# Mutational analysis of a minibinder against a TUDOR domain-containing protein

Target, the hypervirulence associated protein TUDOR domain-containing protein from Cryptococcaceae: MSAPNKPLQLDPSQIYLQVSHSVSQPPPNPITKTGHQLRYVGQVGELEGEGVWQVIRPDGQVVKRGEEDWTKGEKSVVEEVKKLQGVKGVKVMPEVKQRPKRSEF

Starting minibinder, 66 residues: SEEEEILRELMENIRIYDRLVRMFRAARRQGKSSKEIERLKALLRRYFWYIHIYEYRYRKALRNRQ

Predicted complex (target, then binder):
Amino acid sequence: MSAPNKPLQLDPSQIYLQVSHSVSQPPPNPITKTGHQLRYVGQVGELEGEGVWQVIRPDGQVVKRGEEDWTKGEKSVVEEVKKLQGVKGVKVMPEVKQRPKRSEF
Amino acid sequence: SEEEEILRELMENIRIYDRLVRMFRAARRQGKSSKEIERLKALLRRYFWYIHIYEYRYRKALRNRQ
């Protein structure tokens, strides 16, 4: 387990990637050809080799859902991350539809 | 109330996630197929994300009660 001094807190209005990697350590924070930076935020719960990465715009601002920058750049960023050394898979963390009730499982 | 509904959903997602962790660990010990392991991983990723969404919504609902 890493040595986090602060709990992982995600903001669903922001764009995060779930990145599967073949090494125990996450790769260095990459910068895409479009200038987007990916910032490692933490592990997906108990899943070693599954990381959560925040997406940063070229101007240094955090990418939020619905922004034109992300709408236009998403596919390119995802494809570039998939090509990084040690990366096995990439998925954009989805927008969750509103549900009136979800207690029936 | 809104915050009570959100909290109930959050707790349900946590219960499901905890059960999935136990299933995942057992499946690994038992040498289950990679297909079965990947399905459990997909479910763990999904409920991990739901927990964070509902935690955020709960915090927001508590702030908005004022």
């Amino acid at each position: 387990m890493s040595a986090p001094n602060k709990p992982l807190q995600l903001d669903p209005s922001q764009i995060y990637l779930q990145v599967s990697h073949s090494v125990s350590q996450p790769p260095p924070n990459p910068i895409t050809k479009t200038g987007h930076q990916l910032r490692y935020v933490g592990q997906v719960g108990e899943l070693e080799g599954e990381g959560v990465w925040q997406v940063i715009r070229p101007d240094g601002q955090v990418v939020k859902r619905g922004e034109e920058d992300w709408t236009k750049g998403e596919k390119s960023v995802v494809e570039e991350v998939k090509k990084l050394q040690g990366v096995k898979g990439v998925k954009v963390m989805p927008e969750v539809k509103q549900r009136p009730k979800r207690s029936e499982f | 109330s809104e915050e009570e509904e959100i909290l109930r959903e959050l707790m349900e997602n946590i219960r499901i996630y905890d059960r999935l962790v136990r299933m995942f660990r057992a499946a690994r010990r038992q040498g289950k197929s990679s297909k079965e392991i990947e399905r459990l991983k997909a479910l763990l990723r999904r409920y991990f994300w739901y927990i964070h969404i509902y935690e955020y919504r709960y915090r927001k609902a508590l702030r908005n009660r004022q």

The site combines target strand residues, including Gln18, Glu50 and Val52, with loops spanning Pro7 to Pro12, Val44 to Leu47 and Met93 to Phe105. The binder meets it with two helices, the second making most of the contacts. Nothing here was made or assayed; all structures and binding effects are computed. Each mutant is compared with the parent, the best design so far.

## The second helix and the hydrophobic surface

L20I/H52A is predicted to make the binder bind no differently. Binder position 20 has no stable target contact with either side chain. On helix 2, His52 rests against target Leu8 and Leu10, whereas alanine reaches only Leu10, suggesting that the ring is dispensable. The starting design remains the parent.

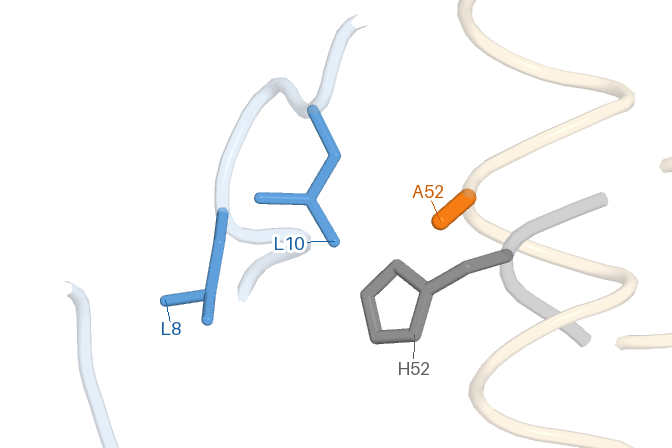
H52A beside target Leu8 and Leu10, with the old side chain gray, the new one orange and target residues blue. Dashes in these pictures mark polar contacts in a single prediction; a bond that most other predictions lack is treated as absent in the text.

The F48L/Y56A variant is a strongly affinity-reducing change in the model, with no reliable bound structure. In the parent, binder Phe48 lies among target Leu8, Leu10, Val44, Gly45, Val52 and Met93, and Tyr56 covers target Asp11 and Pro12. Removing both rings probably leaves too little nonpolar surface buried.

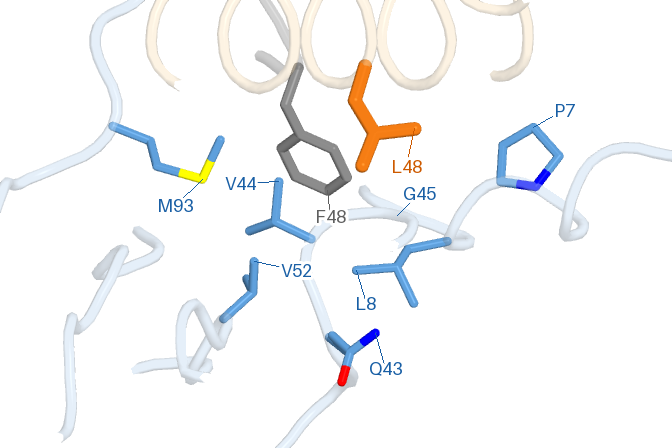
F48L with target Leu8, Val44, Val52 and Met93.

For E9D/E12P/F48Y/Y56T, predicted affinity is sharply down, and the binder cannot be placed with confidence. Binder Glu9 has no stable contact and Glu12 only grazes target Arg102, but proline may disrupt helix 1. Tyr48 would bring a hydroxyl into a nonpolar patch, and Thr56 offers target Pro12 no ring. These effects cannot be separated.

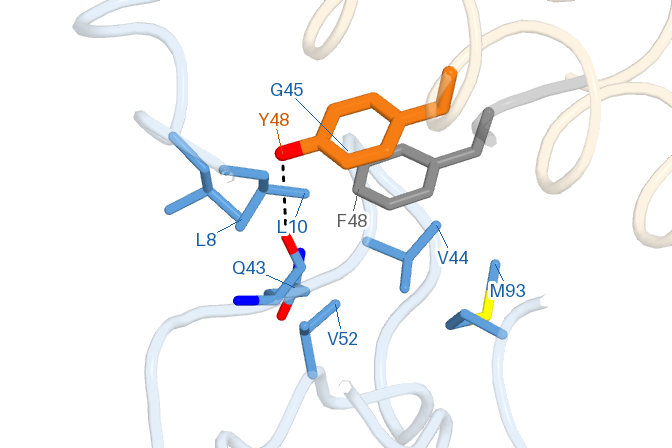
F48Y with target Leu8, Leu10, Val52 and Met93.

E5R/F48M is predicted to make binding far worse, again without a dependable pose. Binder Glu5 has no lasting contact in the parent, so suspicion falls on position 48, where flexible methionine may fit less snugly than a flat ring. The charge reversal could also contribute.

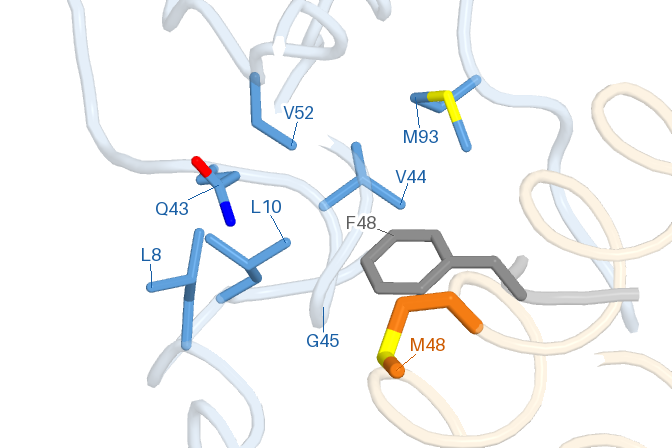
F48M with target Leu8, Leu10, Val44 and Met93.

The R45Q/Y50R variant is a strongly affinity-reducing change by prediction, and its placement is uncertain. Binder Arg45 lies along target Gln18 and Val44 and forms a salt bridge with Glu50, which neutral glutamine cannot reproduce. Binder Tyr50 contacts target Val96; arginine would put a positive charge near an already basic loop.

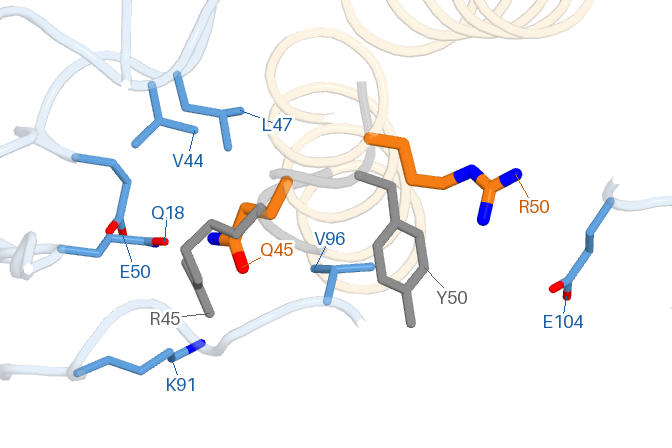
R45Q/Y50R with target Gln18, Val44, Glu50 and Val96.

For R45Y/Y47Q/W49M/I53D, computed affinity falls steeply and no credible complex emerges. The mutations remove the charge of binder Arg45, the ring of Tyr47 that brushes target Arg102, and the indole of Trp49. That indole contacts target Leu10, Tyr16, Met93 and Pro94 and hydrogen-bonds to the Pro94 backbone. Aspartate also replaces Ile53 against nonpolar target Pro12 and Val96, a likely cost. The parent is still the starting design.

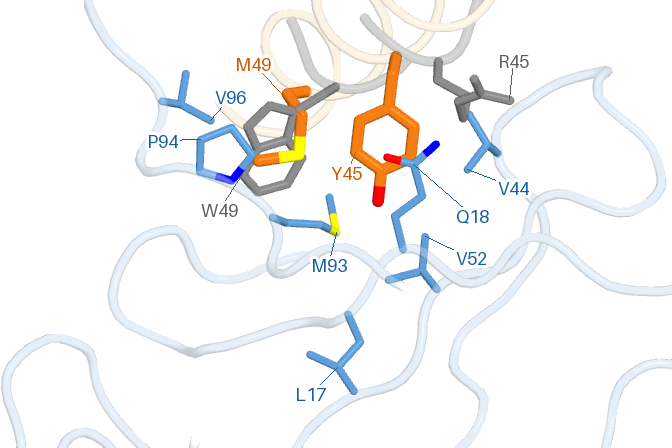
W49M and R45Y with target Gln18, Val44, Met93 and Pro94.

## The Glu46 loop and neighboring contacts

R19E/F24W is predicted to make the binder bind better. On helix 1, Phe24 touches only target Leu47, while the larger tryptophan also covers Glu46. Binder Tyr17 gains a hydrogen bond to target Glu46 and Lys41 a salt bridge to target Glu50, although Arg25 loses its bridge to Glu46. Position 19 has no stable contact before or after, so the broader ring is the likelier cause. This mutant becomes the parent.

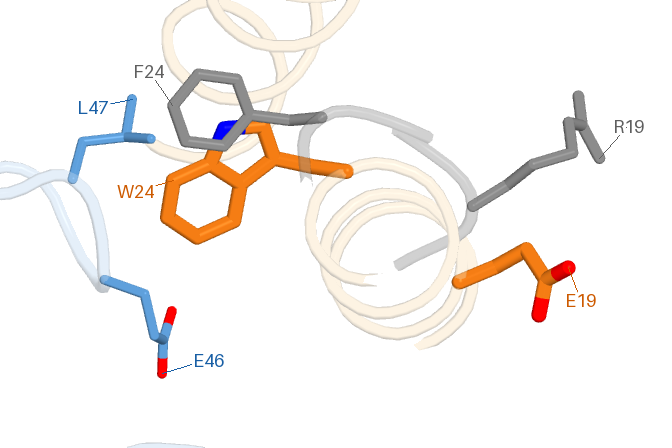
F24W and R19E with target Glu46 and Leu47.

The R46W/F48L variant is expected to be a strongly affinity-reducing change, with no trustworthy pose. Binder Arg46 only skims target Phe105, whereas Phe48 is central to the hydrophobic contact. Leucine may underfill that space, though the bulky Trp46 could also interfere.

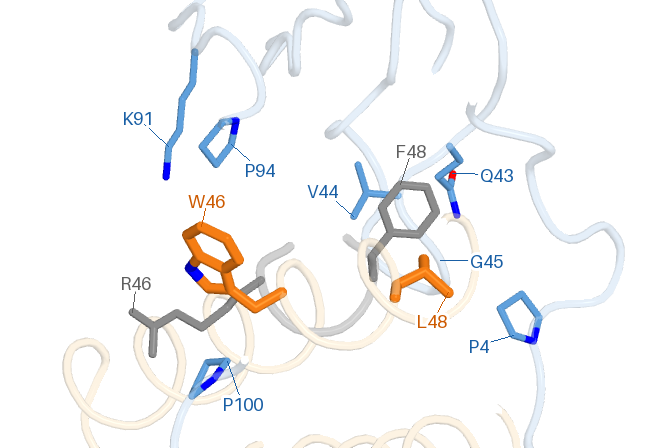
F48L and R46W with target Val44, Gly45, Pro94 and Pro100.

For Y17M/Y56F, predicted affinity is down. Binder Tyr17 hydrogen-bonds to both the backbone and side chain of target Glu46, while methionine makes no stable contact. Phe56 keeps the contacts with target Asp11 and Pro12, pointing to position 17 as the probable cause. The return of the Arg25 salt bridge and a contact between binder Arg59 and target Gln9 do not compensate.

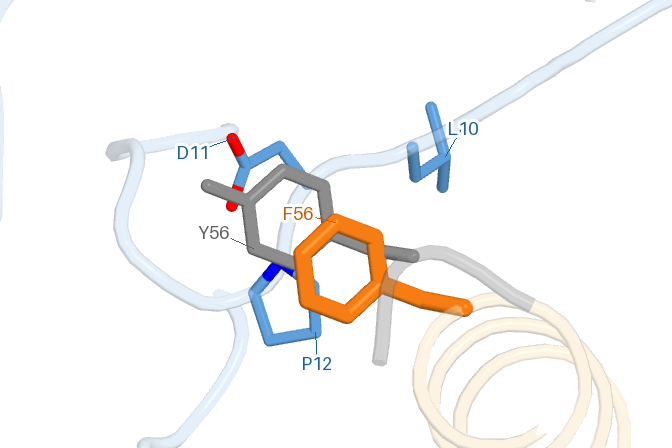
Y56F with target Leu10, Asp11 and Pro12.

K41S/F48M is predicted to make binding far worse, leaving the complex poorly defined. Binder Lys41 lies against target Leu47 and pairs with Glu50; serine has neither the reach nor the charge. Methionine at position 48 again accompanies a large loss, and either mutation may be responsible.

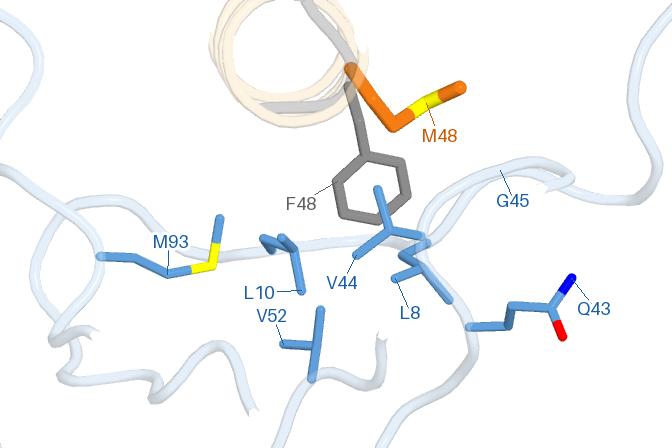
F48M with target Leu8, Leu10, Val52 and Met93.

## The surface around Pro12 and Pro94

The E12Y/W49I variant is a strongly affinity-reducing change in the model, with no reliable placement. Binder Glu12 has no stable contact in this parent, but Trp49 spans target Leu10, Pro12, Tyr16, Met93 and Pro94. Isoleucine cannot hydrogen-bond through its side chain, and its beta branch may suit this helical position poorly.

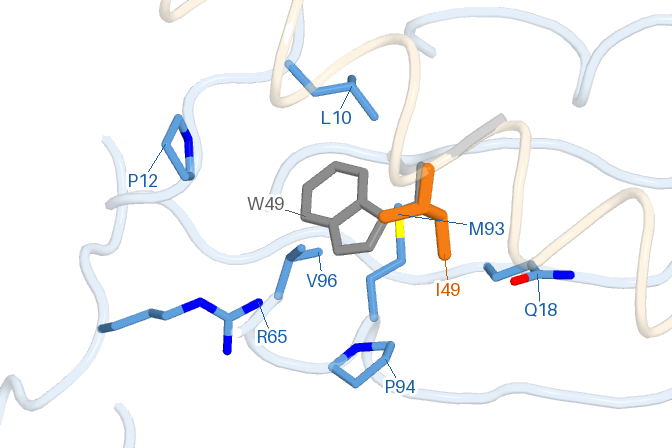
W49I with target Leu10, Pro12, Met93 and Pro94.

For F48L/W49E, computed affinity is sharply down and the pose is unresolved. Both adjacent binder rings are lost, and a carboxylate would face target Met93 and Pro94, where shedding its water is probably costly.

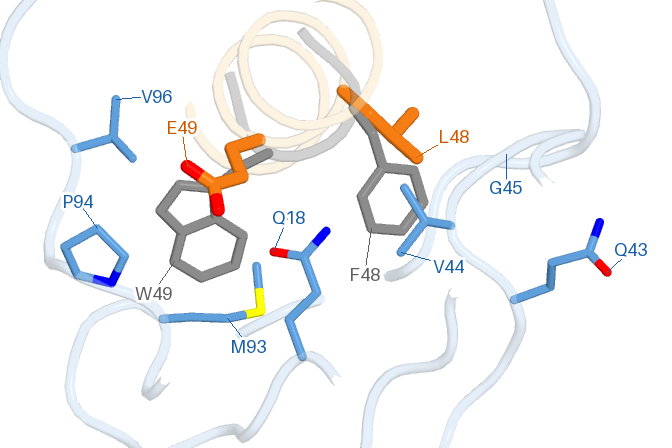
W49E and F48L with target Val44, Gly45, Met93 and Pro94.

I53V/E55A is predicted to make the binder bind better. Binder Val53 keeps the contacts of isoleucine with target Pro12 and Val96. Glu55 only grazes target Leu8, and alanine has no stable contact. The contacts do not explain the gain, although alanine generally favors helices. Both mutations join the parent.

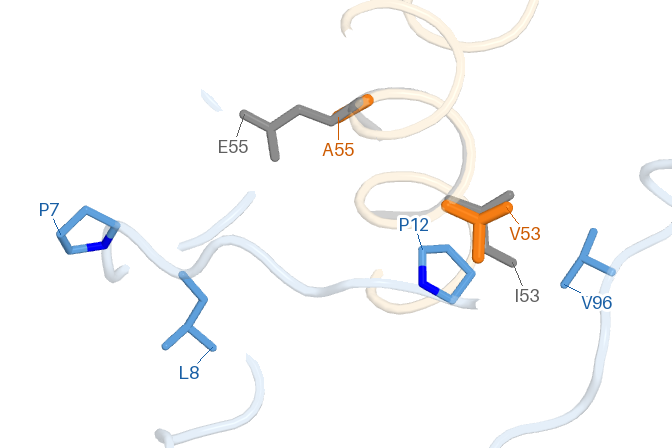
I53V/E55A with target Pro7, Leu8, Pro12 and Val96.

The N13F/W49L variant is predicted to be a strongly affinity-reducing change. On helix 1, Asn13 hydrogen-bonds to target Arg99, whereas phenylalanine rests against Pro100. Binder Leu49 keeps target Met93 and Pro94 and adds Val96, but loses Leu10, Pro12, Tyr16 and the hydrogen bond to Pro94. Binder His52 gains contact with target Pro7 and a backbone hydrogen bond with Leu10, and Tyr56 reaches Leu10, apparently without offsetting the losses.

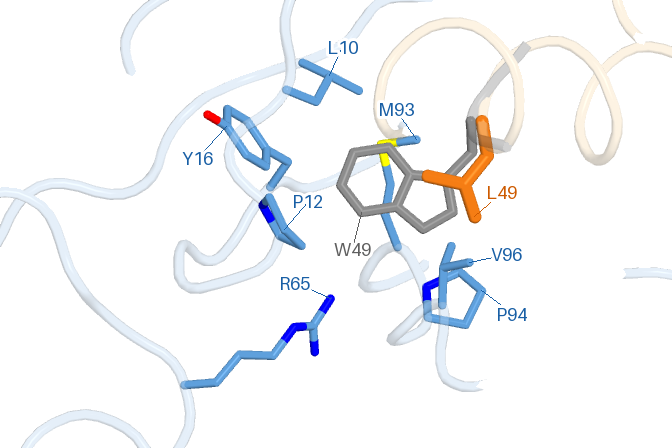
W49L with target Leu10, Tyr16, Met93, Pro94 and Val96.

For N13Y/W49L/H52A/R59E, predicted affinity is up. Binder Leu49 makes the same contacts as in the previous mutant, so its effect appears to depend on the accompanying mutations. Tyr13 gives up the bond to target Arg99 and only brushes Pro100 and Arg102. Ala52 loses the histidine's contact and hydrogen bond with target Leu8, but stays against Leu10 and bonds to it backbone to backbone. Glu59 sits against target Gln9, which arginine only skimmed.

Elsewhere, binder Glu12 gains a salt bridge to target Arg102, and Arg46 and Tyr47 hydrogen-bond to target Ser103. Binder Arg45 loses target Gln18, and Arg46 loses a salt bridge to target Glu104. Smaller side chains at 49 and 52 together may let the helix settle closer, but no mutation is isolated. All four carry forward.

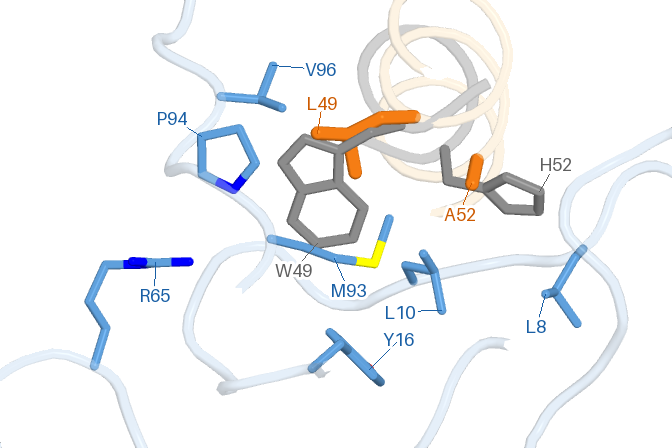
W49L and H52A with target Leu8, Leu10, Met93, Pro94 and Val96.

R39P/K41W/F48A/V53G is predicted to make binding far worse, with no convincing complex. Binder Arg39 has only marginal contact with target Phe105, but proline and glycine both tend to destabilize a helix. Trp41 cannot pair with target Glu50, Ala48 would largely vacate the hydrophobic patch, and Gly53 offers no side chain to target Pro12 and Val96. The parent is retained.

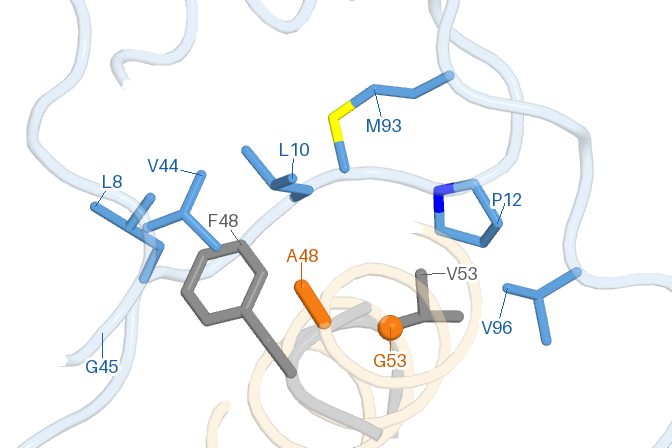
F48A and V53G with target Leu8, Pro12, Val44, Met93 and Val96.

## The resulting interface

The best design carries N13Y/R19E/F24W/W49L/H52A/I53V/E55A/R59E. Its predicted binding is far better than that of the starting design, and its interface is modelled with confidence.

Final sequence: SEEEEILRELMEYIRIYDELVRMWRAARRQGKSSKEIERLKALLRRYFLYIAVYAYRYEKALRNRQ

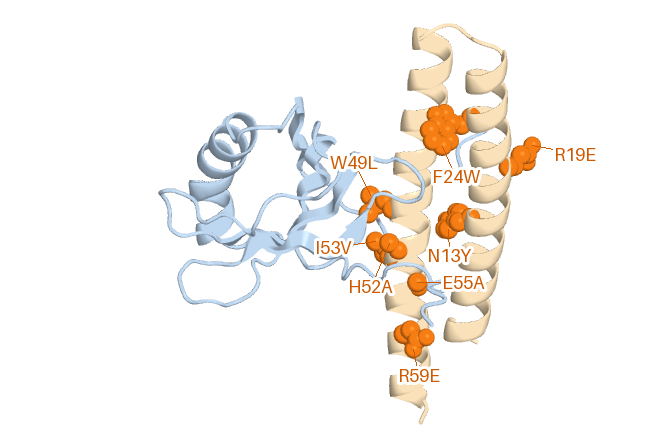
The final complex, with the target pale blue, the binder pale orange and side chains that differ from the start as orange spheres.

The predictions favor a nonpolar face on helix 2, centered on binder Phe48 against target Leu8, Val44, Gly45, Val52 and Met93. Every mutant replacing it fares far worse, although each carries other mutations. Position 49 suits a hydrophobic side chain against target Met93 and Pro94: tryptophan, or leucine in the company of Tyr13, Ala52 and Glu59. Small Ala52 suffices beside target Leu10, while Val53 and an aromatic ring at 56 cover target Pro12.

Around this core, the models favor binder Tyr17 for hydrogen bonding to target Glu46, a broad ring at 24 over Glu46 and Leu47, and positive charges at 41 and 45 facing Glu50. In the final model, binder Glu5 and Glu12 also pair with target Arg99 and Arg102, and Tyr54 and Arg57 bond to the backbone of that loop. The predictions argue against replacing Phe48, placing acids at 49 or 53, removing the charges that face Glu50, and introducing proline or glycine into the helices.